# Editing a minibinder against a periplasmic heavy metal sensor

The target was a periplasmic heavy metal sensor from a Bacteroidales bacterium.

Target sequence: MRRSLLLIGFILGFLPLSWGYSYYSMQQKLSPEEFKQQQQEFMTKEASLTKKEASEFFPLFFELQDKKASLNRKTRLLFKRGEDVALSEKEYKTLLDELQDIRMQQAEVEKEYYKKFAKILSYEKIYRIQQAETKFHRQLLRGMHKHRRGRGRN

Starting binder sequence: SESIVDALVKELAEKFGVDKSTVKEIKKVMKKYATDDNPEEFYQIFVYMAQNGVDLETILELLE

Every structure and binding outcome described here was predicted by computer, and none was measured.

## Variant 1: Val54Lys

The binder's Val54, in the loop after helix 3, rested against the target's His137. With lysine there, the variant scored below the starting binder, which remained the working design. No reliable placement on the target emerged, so there were no new contacts to read. A long, charged side chain may have fitted poorly where a compact, nonpolar one had been.

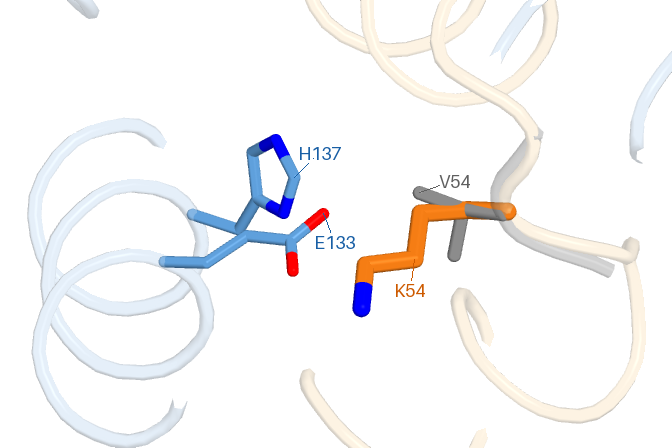
Val54Lys near the target's Glu133 and His137, with the old side chain in gray, the new one in orange and target residues in blue. Dashes in these pictures mark polar contacts in a single prediction; the discussion ignores those that don't recur across predictions.

## Variant 2: Asp19Ser

Asp19, in the binder's first loop, lay against the target's Glu83, putting two negative charges close together. The serine variant came out ahead in the prediction and became the working design.

Ser19 hydrogen-bonded to Glu83 and also touched the target's Lys80. Next door, the binder's Ser21 gained a hydrogen bond to Glu83, and its Lys20 gained a backbone hydrogen bond to the target's Asp84. Replacing a repelling charge with a small hydroxyl group probably let the loop settle against this acidic patch.

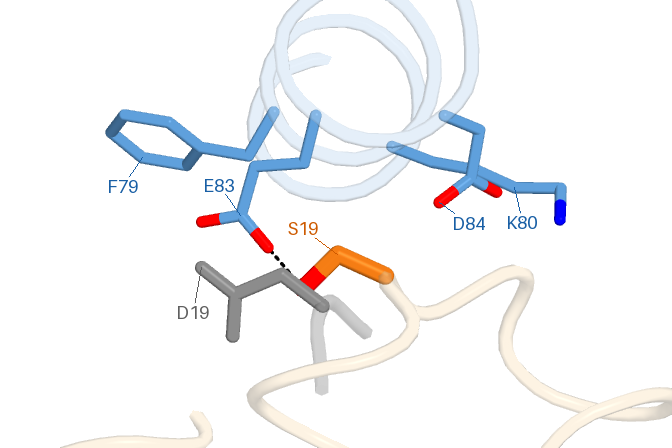
Asp19Ser with the target's Phe79, Lys80, Glu83 and Asp84.

## Variant 3: Asn52Leu

Asn52, at the end of the binder's helix 3, only grazed the target's Gln39, Phe61, Phe62 and Gln65. Leucine scored far below the working design and was dropped. The complex could not be modeled with confidence, and such faint original contacts did little to explain why. Leucine is similar in size to asparagine but has no side-chain hydrogen-bonding groups, which may have mattered near two glutamines.

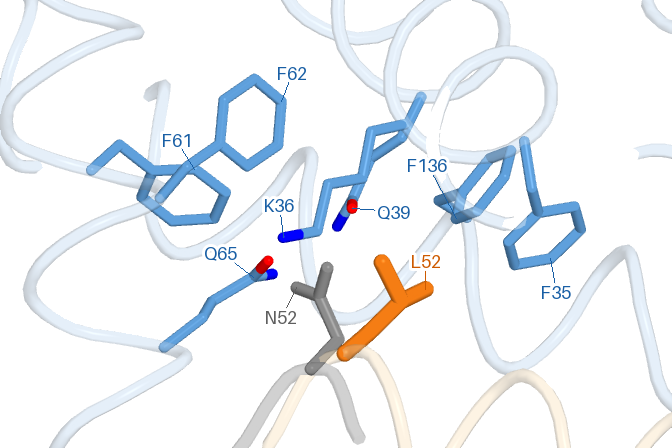
Asn52Leu among target residues including Gln39, Phe61, Phe62 and Gln65.

## Variant 4: Val54His

This edit put histidine in place of the binder's Val54, the neighbor of the target's His137. The variant fell far behind in the prediction and was set aside, with no trustworthy binding arrangement. Lysine and histidine are both larger and more polar than valine, so the two results suggested a site suited to a small, nonpolar side chain.

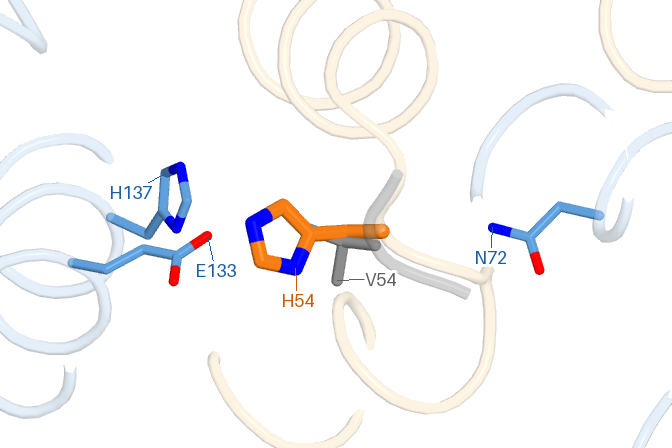
Val54His beside the target's Asn72, Glu133 and His137.

## Variant 5: Glu41Gln + Tyr48Leu

Both edits fell in the binder's helix 3. Glu41 touched the target's Met144, while Tyr48 lay against the target's Phe35 and Lys36 and hydrogen-bonded to its Gln39. The pair scored above the working design, and both edits were carried forward.

Gln41 only brushed the target's Met144 and His147. Leu48 gave up the hydrogen bond and nestled against the target's Leu30, Pro32 and Phe35. The binder's Asn52 gained contact with Phe35 and a backbone hydrogen bond to the target's Gln65, while the binder's Gln44 and Ile45 lost touch with Phe35. Leucine plausibly suited that nonpolar cluster, but neither edit was tested alone, so the credit could not be divided.

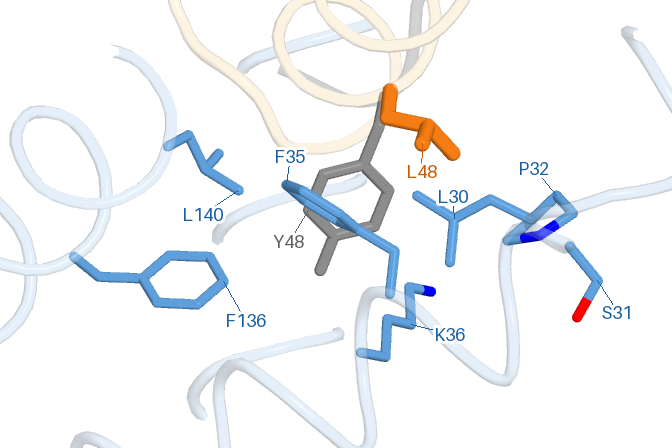
Tyr48Leu with target residues including Leu30, Pro32, Phe35 and Lys36.

## Variant 6: Phe42Leu

Phe42, in the binder's helix 3, leaned on the target's Met144. Leucine scored about level with the working design and was not adopted. Leu42 touched the same methionine, suggesting that this hydrophobic contact did not require an aromatic ring.

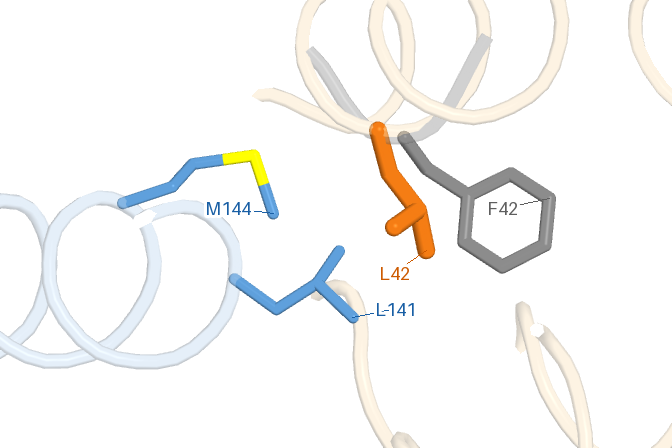
Phe42Leu next to the target's Leu141 and Met144.

## Variant 7: Phe42Asn + Leu56Arg

The binder's Phe42 met the target's Met144, and its Leu56, in helix 4, lay along the target's Arg76. Together the edits came out far behind in the prediction, and both were discarded.

The model found no dependable way to seat this binder. Asparagine would have offered a polar group to a greasy methionine, and arginine would have brought a positive charge up to another. Either or both could have been responsible.

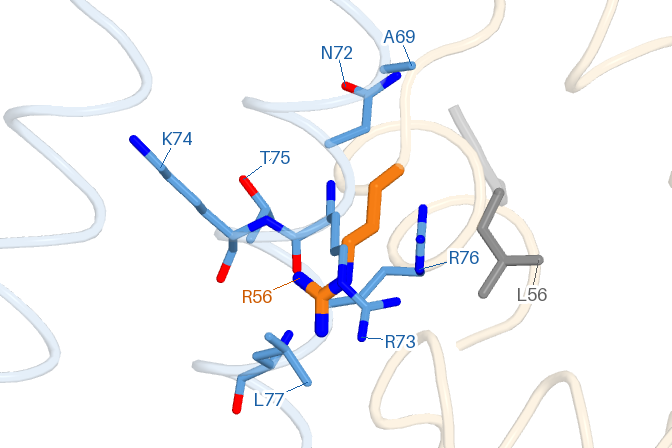
Leu56Arg near target residues including Asn72, Arg73 and Arg76, with the variant laid onto the earlier design's pose.

## Variant 8: Asn52Leu

In the current working design, the binder's Asn52 touched the target's Phe35 and Gln65 and made a backbone hydrogen bond to the latter. Leucine again scored far below the working design and was left out. Its placement on the target was again uncertain. The same result in two backgrounds strengthened the inference that asparagine's polarity or shape mattered at this helix end.

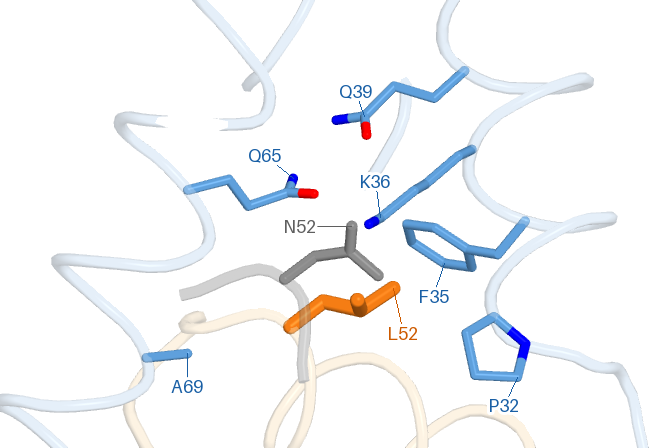
Asn52Leu among target residues including Phe35, Lys36, Gln39 and Gln65.

## Variant 9: Ser19Tyr

The binder's Ser19 sat against the target's Glu83 and hydrogen-bonded to it. Tyrosine came out behind in the prediction, so serine stayed.

Tyr19 touched the target's Phe79 and Glu83 without that hydrogen bond, and the binder shifted position. Its Ile59 reached the target's Leu141, and its Leu62 and Glu64 made backbone hydrogen bonds to the target's Arg142, but its Asn52 lost the bond to the target's Gln65. Position 19 seemed to favor a side chain that was short as well as uncharged.

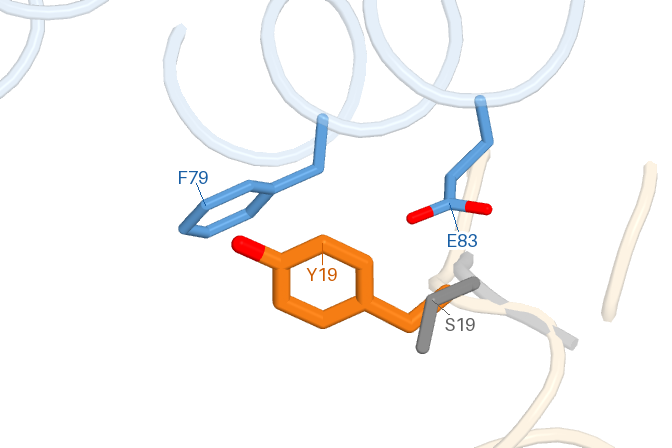
Ser19Tyr with the target's Phe79 and Glu83, the old binder laid onto the new pose.

## Variant 10: Ala50Ile

Ala50, in the binder's helix 3, made only slight contact with the target's Ala69. Isoleucine scored above the working design and was kept.

Ile50 itself merely skimmed the target's Ala69 and Arg76, too little to explain the gain. Elsewhere, the binder's Asp37 formed a salt bridge with the target's Arg148, and its Asn52 hydrogen-bonded to the target's Lys36. The larger side chain may have acted indirectly, by adjusting how the binder's helices sat.

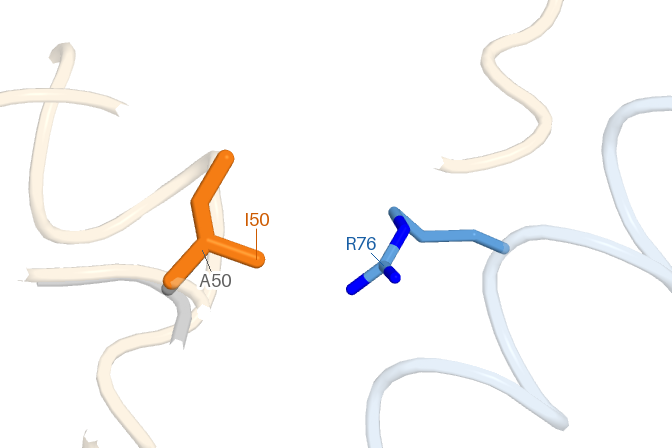
Ala50Ile near the target's Arg76.

## Variant 11: Leu63Phe

Leu63, in the binder's helix 4, rested on the target's Leu141. Phenylalanine left the prediction about where it was, and leucine was retained. Phe63 kept the Leu141 contact, while the binder's Asp37 lost its salt bridge and its Val54 parted from the target's His137. Either hydrophobic side chain apparently served, with no advantage from the extra bulk.

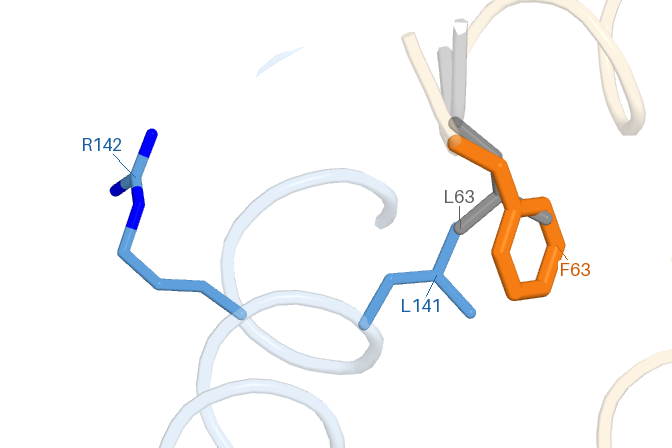
Leu63Phe beside the target's Leu141 and Arg142.

## Variant 12: Leu48Asp

The binder's Leu48 sat against the target's Leu30, Pro32 and Phe35. Aspartate scored far below the working design and was not kept.

Of those three partners, Asp48 retained only Phe35. The Asp37 salt bridge and the hydrogen bond from the binder's Asn52 to the target's Lys36 also disappeared, although the binder's Tyr33 and Met49 reached the target's Arg148 and Leu140, respectively. A short, charged side chain probably covered the nonpolar cluster poorly and paid a price for being shielded from water.

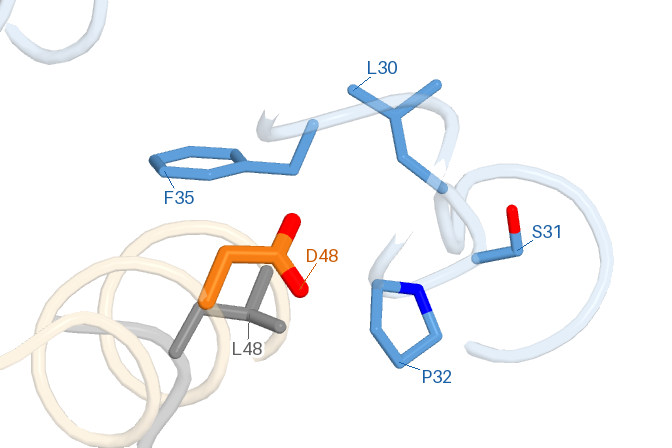
Leu48Asp with the target's Leu30, Ser31, Pro32 and Phe35.

## Variant 13: Gln44Met

Gln44, in the binder's helix 3, lightly brushed the target's Gln28. The methionine variant came out roughly even, leaving the working design unchanged. Met44 lay against the target's Lys29, but this contact, probably at the rim of the interface, brought no predicted benefit.

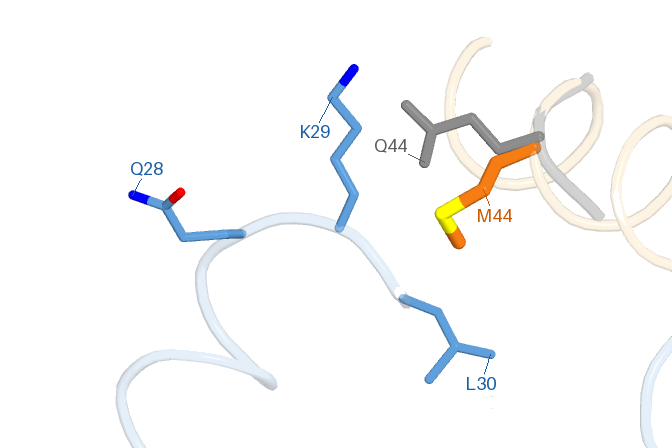
Gln44Met near the target's Gln28, Lys29 and Leu30.

## Variant 14: Gln41Phe + Met49Asn

In this background the binder's Gln41 touched the target's Met144. Its Met49, also in helix 3, spanned the target's Phe35, His137 and Leu141. The double variant fell far behind in the prediction, and neither edit was adopted.

Phe41 met the target's Gln27 instead of Met144. Asn49 hydrogen-bonded to His137 but no longer reached Phe35 or Leu141. The binder's Asp37 salt bridge and the bond from its Asn52 to the target's Lys36 were lost too. Giving up methionine's broad nonpolar contact was a plausible cause, though the edits were not separated.

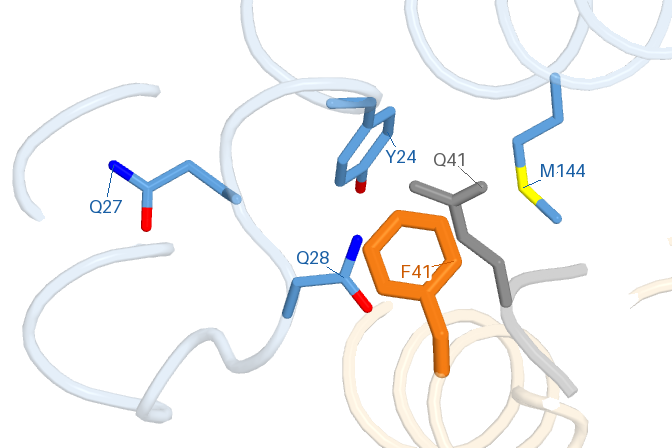
Gln41Phe with the target's Tyr24, Gln27, Gln28 and Met144.

## Variant 15: Phe16Ile + Gln51His

Phe16, in the binder's helix 1, lay against the target's Arg76 and made a backbone hydrogen bond to it. Gln51, in helix 3, scarcely reached the target's Ala69. The pair scored about the same as the working design and was not carried forward.

Ile16 preserved the backbone bond but no longer nestled against Arg76, and His51 only grazed the target's Asp66 and Ala69. The binder's Leu56 also left Arg76, and its Asp37 salt bridge broke. Those contacts may have been dispensable, unless the two edits offset each other.

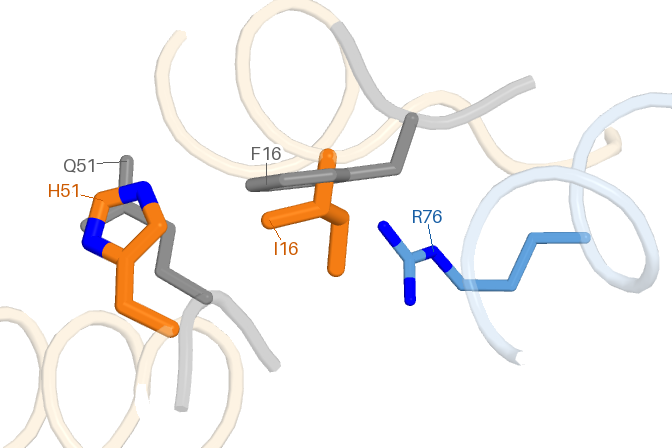
Phe16Ile + Gln51His, shown with the target's Arg76.

## Variant 16: Phe42Leu

The binder's Phe42 still rested against the target's Met144, now in a design containing Ile50. This time leucine came out ahead in the prediction and joined the working design.

Leu42 kept the Met144 contact, and the binder's Asp37 lost its salt bridge to the target's Arg148, so the contacts did not account for the gain. Only Ala50Ile distinguished this background from the one in which leucine had been neutral. The two positions may have influenced each other, or the difference may have reflected variability in the prediction.

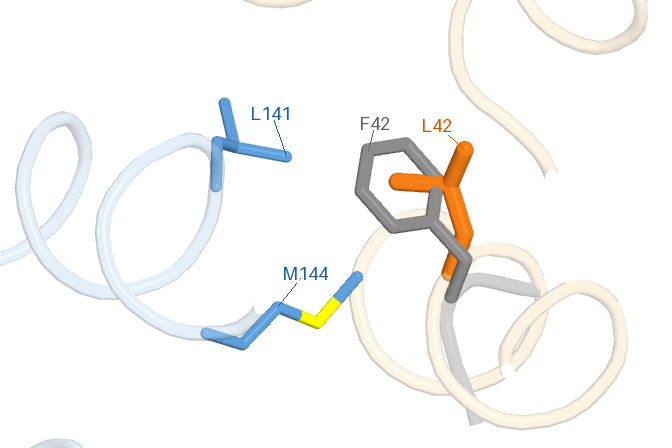
Phe42Leu with the target's Leu141 and Met144.

## The resulting design

The best design carried Asp19Ser + Glu41Gln + Phe42Leu + Tyr48Leu + Ala50Ile. It scored far above the starting binder, and its interface was predicted with confidence.

Final binder sequence: SESIVDALVKELAEKFGVSKSTVKEIKKVMKKYATDDNPEQLYQIFVLMIQNGVDLETILELLE

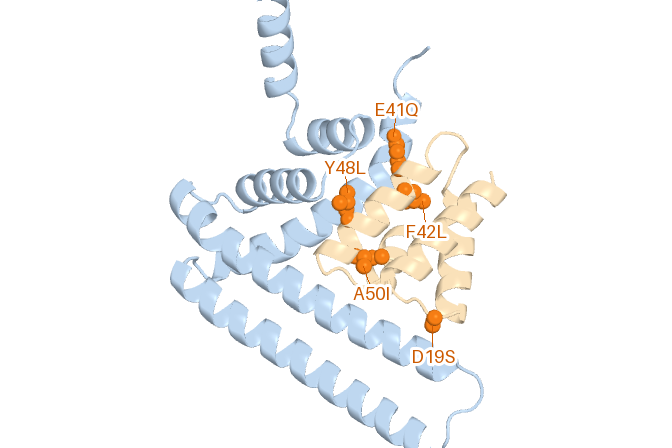
The whole final complex, with the target in pale blue, the binder in pale orange and side chains that differ from the start as orange spheres.

## What the predictions favored against this target

The predictions favored nonpolar side chains over a broad surface of the target. The binder's Leu48 covered the target's Leu30, Pro32 and Phe35, and its Met49 bridged Phe35, His137 and Leu141. The binder's Leu42, Ile45, Ile59, Leu62 and Leu63 shared the target's patch of Leu140, Leu141 and Met144. Compact valine was preferred at binder position 54, and isoleucine beat alanine at 50 despite little direct contact.

Polar contacts flanked that surface. Small, neutral Ser19 suited the target's Glu83, which also bonded to the binder's Lys20 and Ser21. Asparagine was favored at binder position 52, where it ended up hydrogen-bonded to the target's Lys36. Backbone hydrogen bonds tied the binder to the target's Asn72, Arg76 and Arg142, whereas the salt bridge to Arg148 proved dispensable.

On the binder, the predictions argued against an acid or a bulky ring at 19, aspartate at 48, leucine at 52, and lysine or histidine at 54. Asparagine at 42 or 49, arginine at 56 and phenylalanine at 41 also warranted caution, although each was tested only alongside another edit.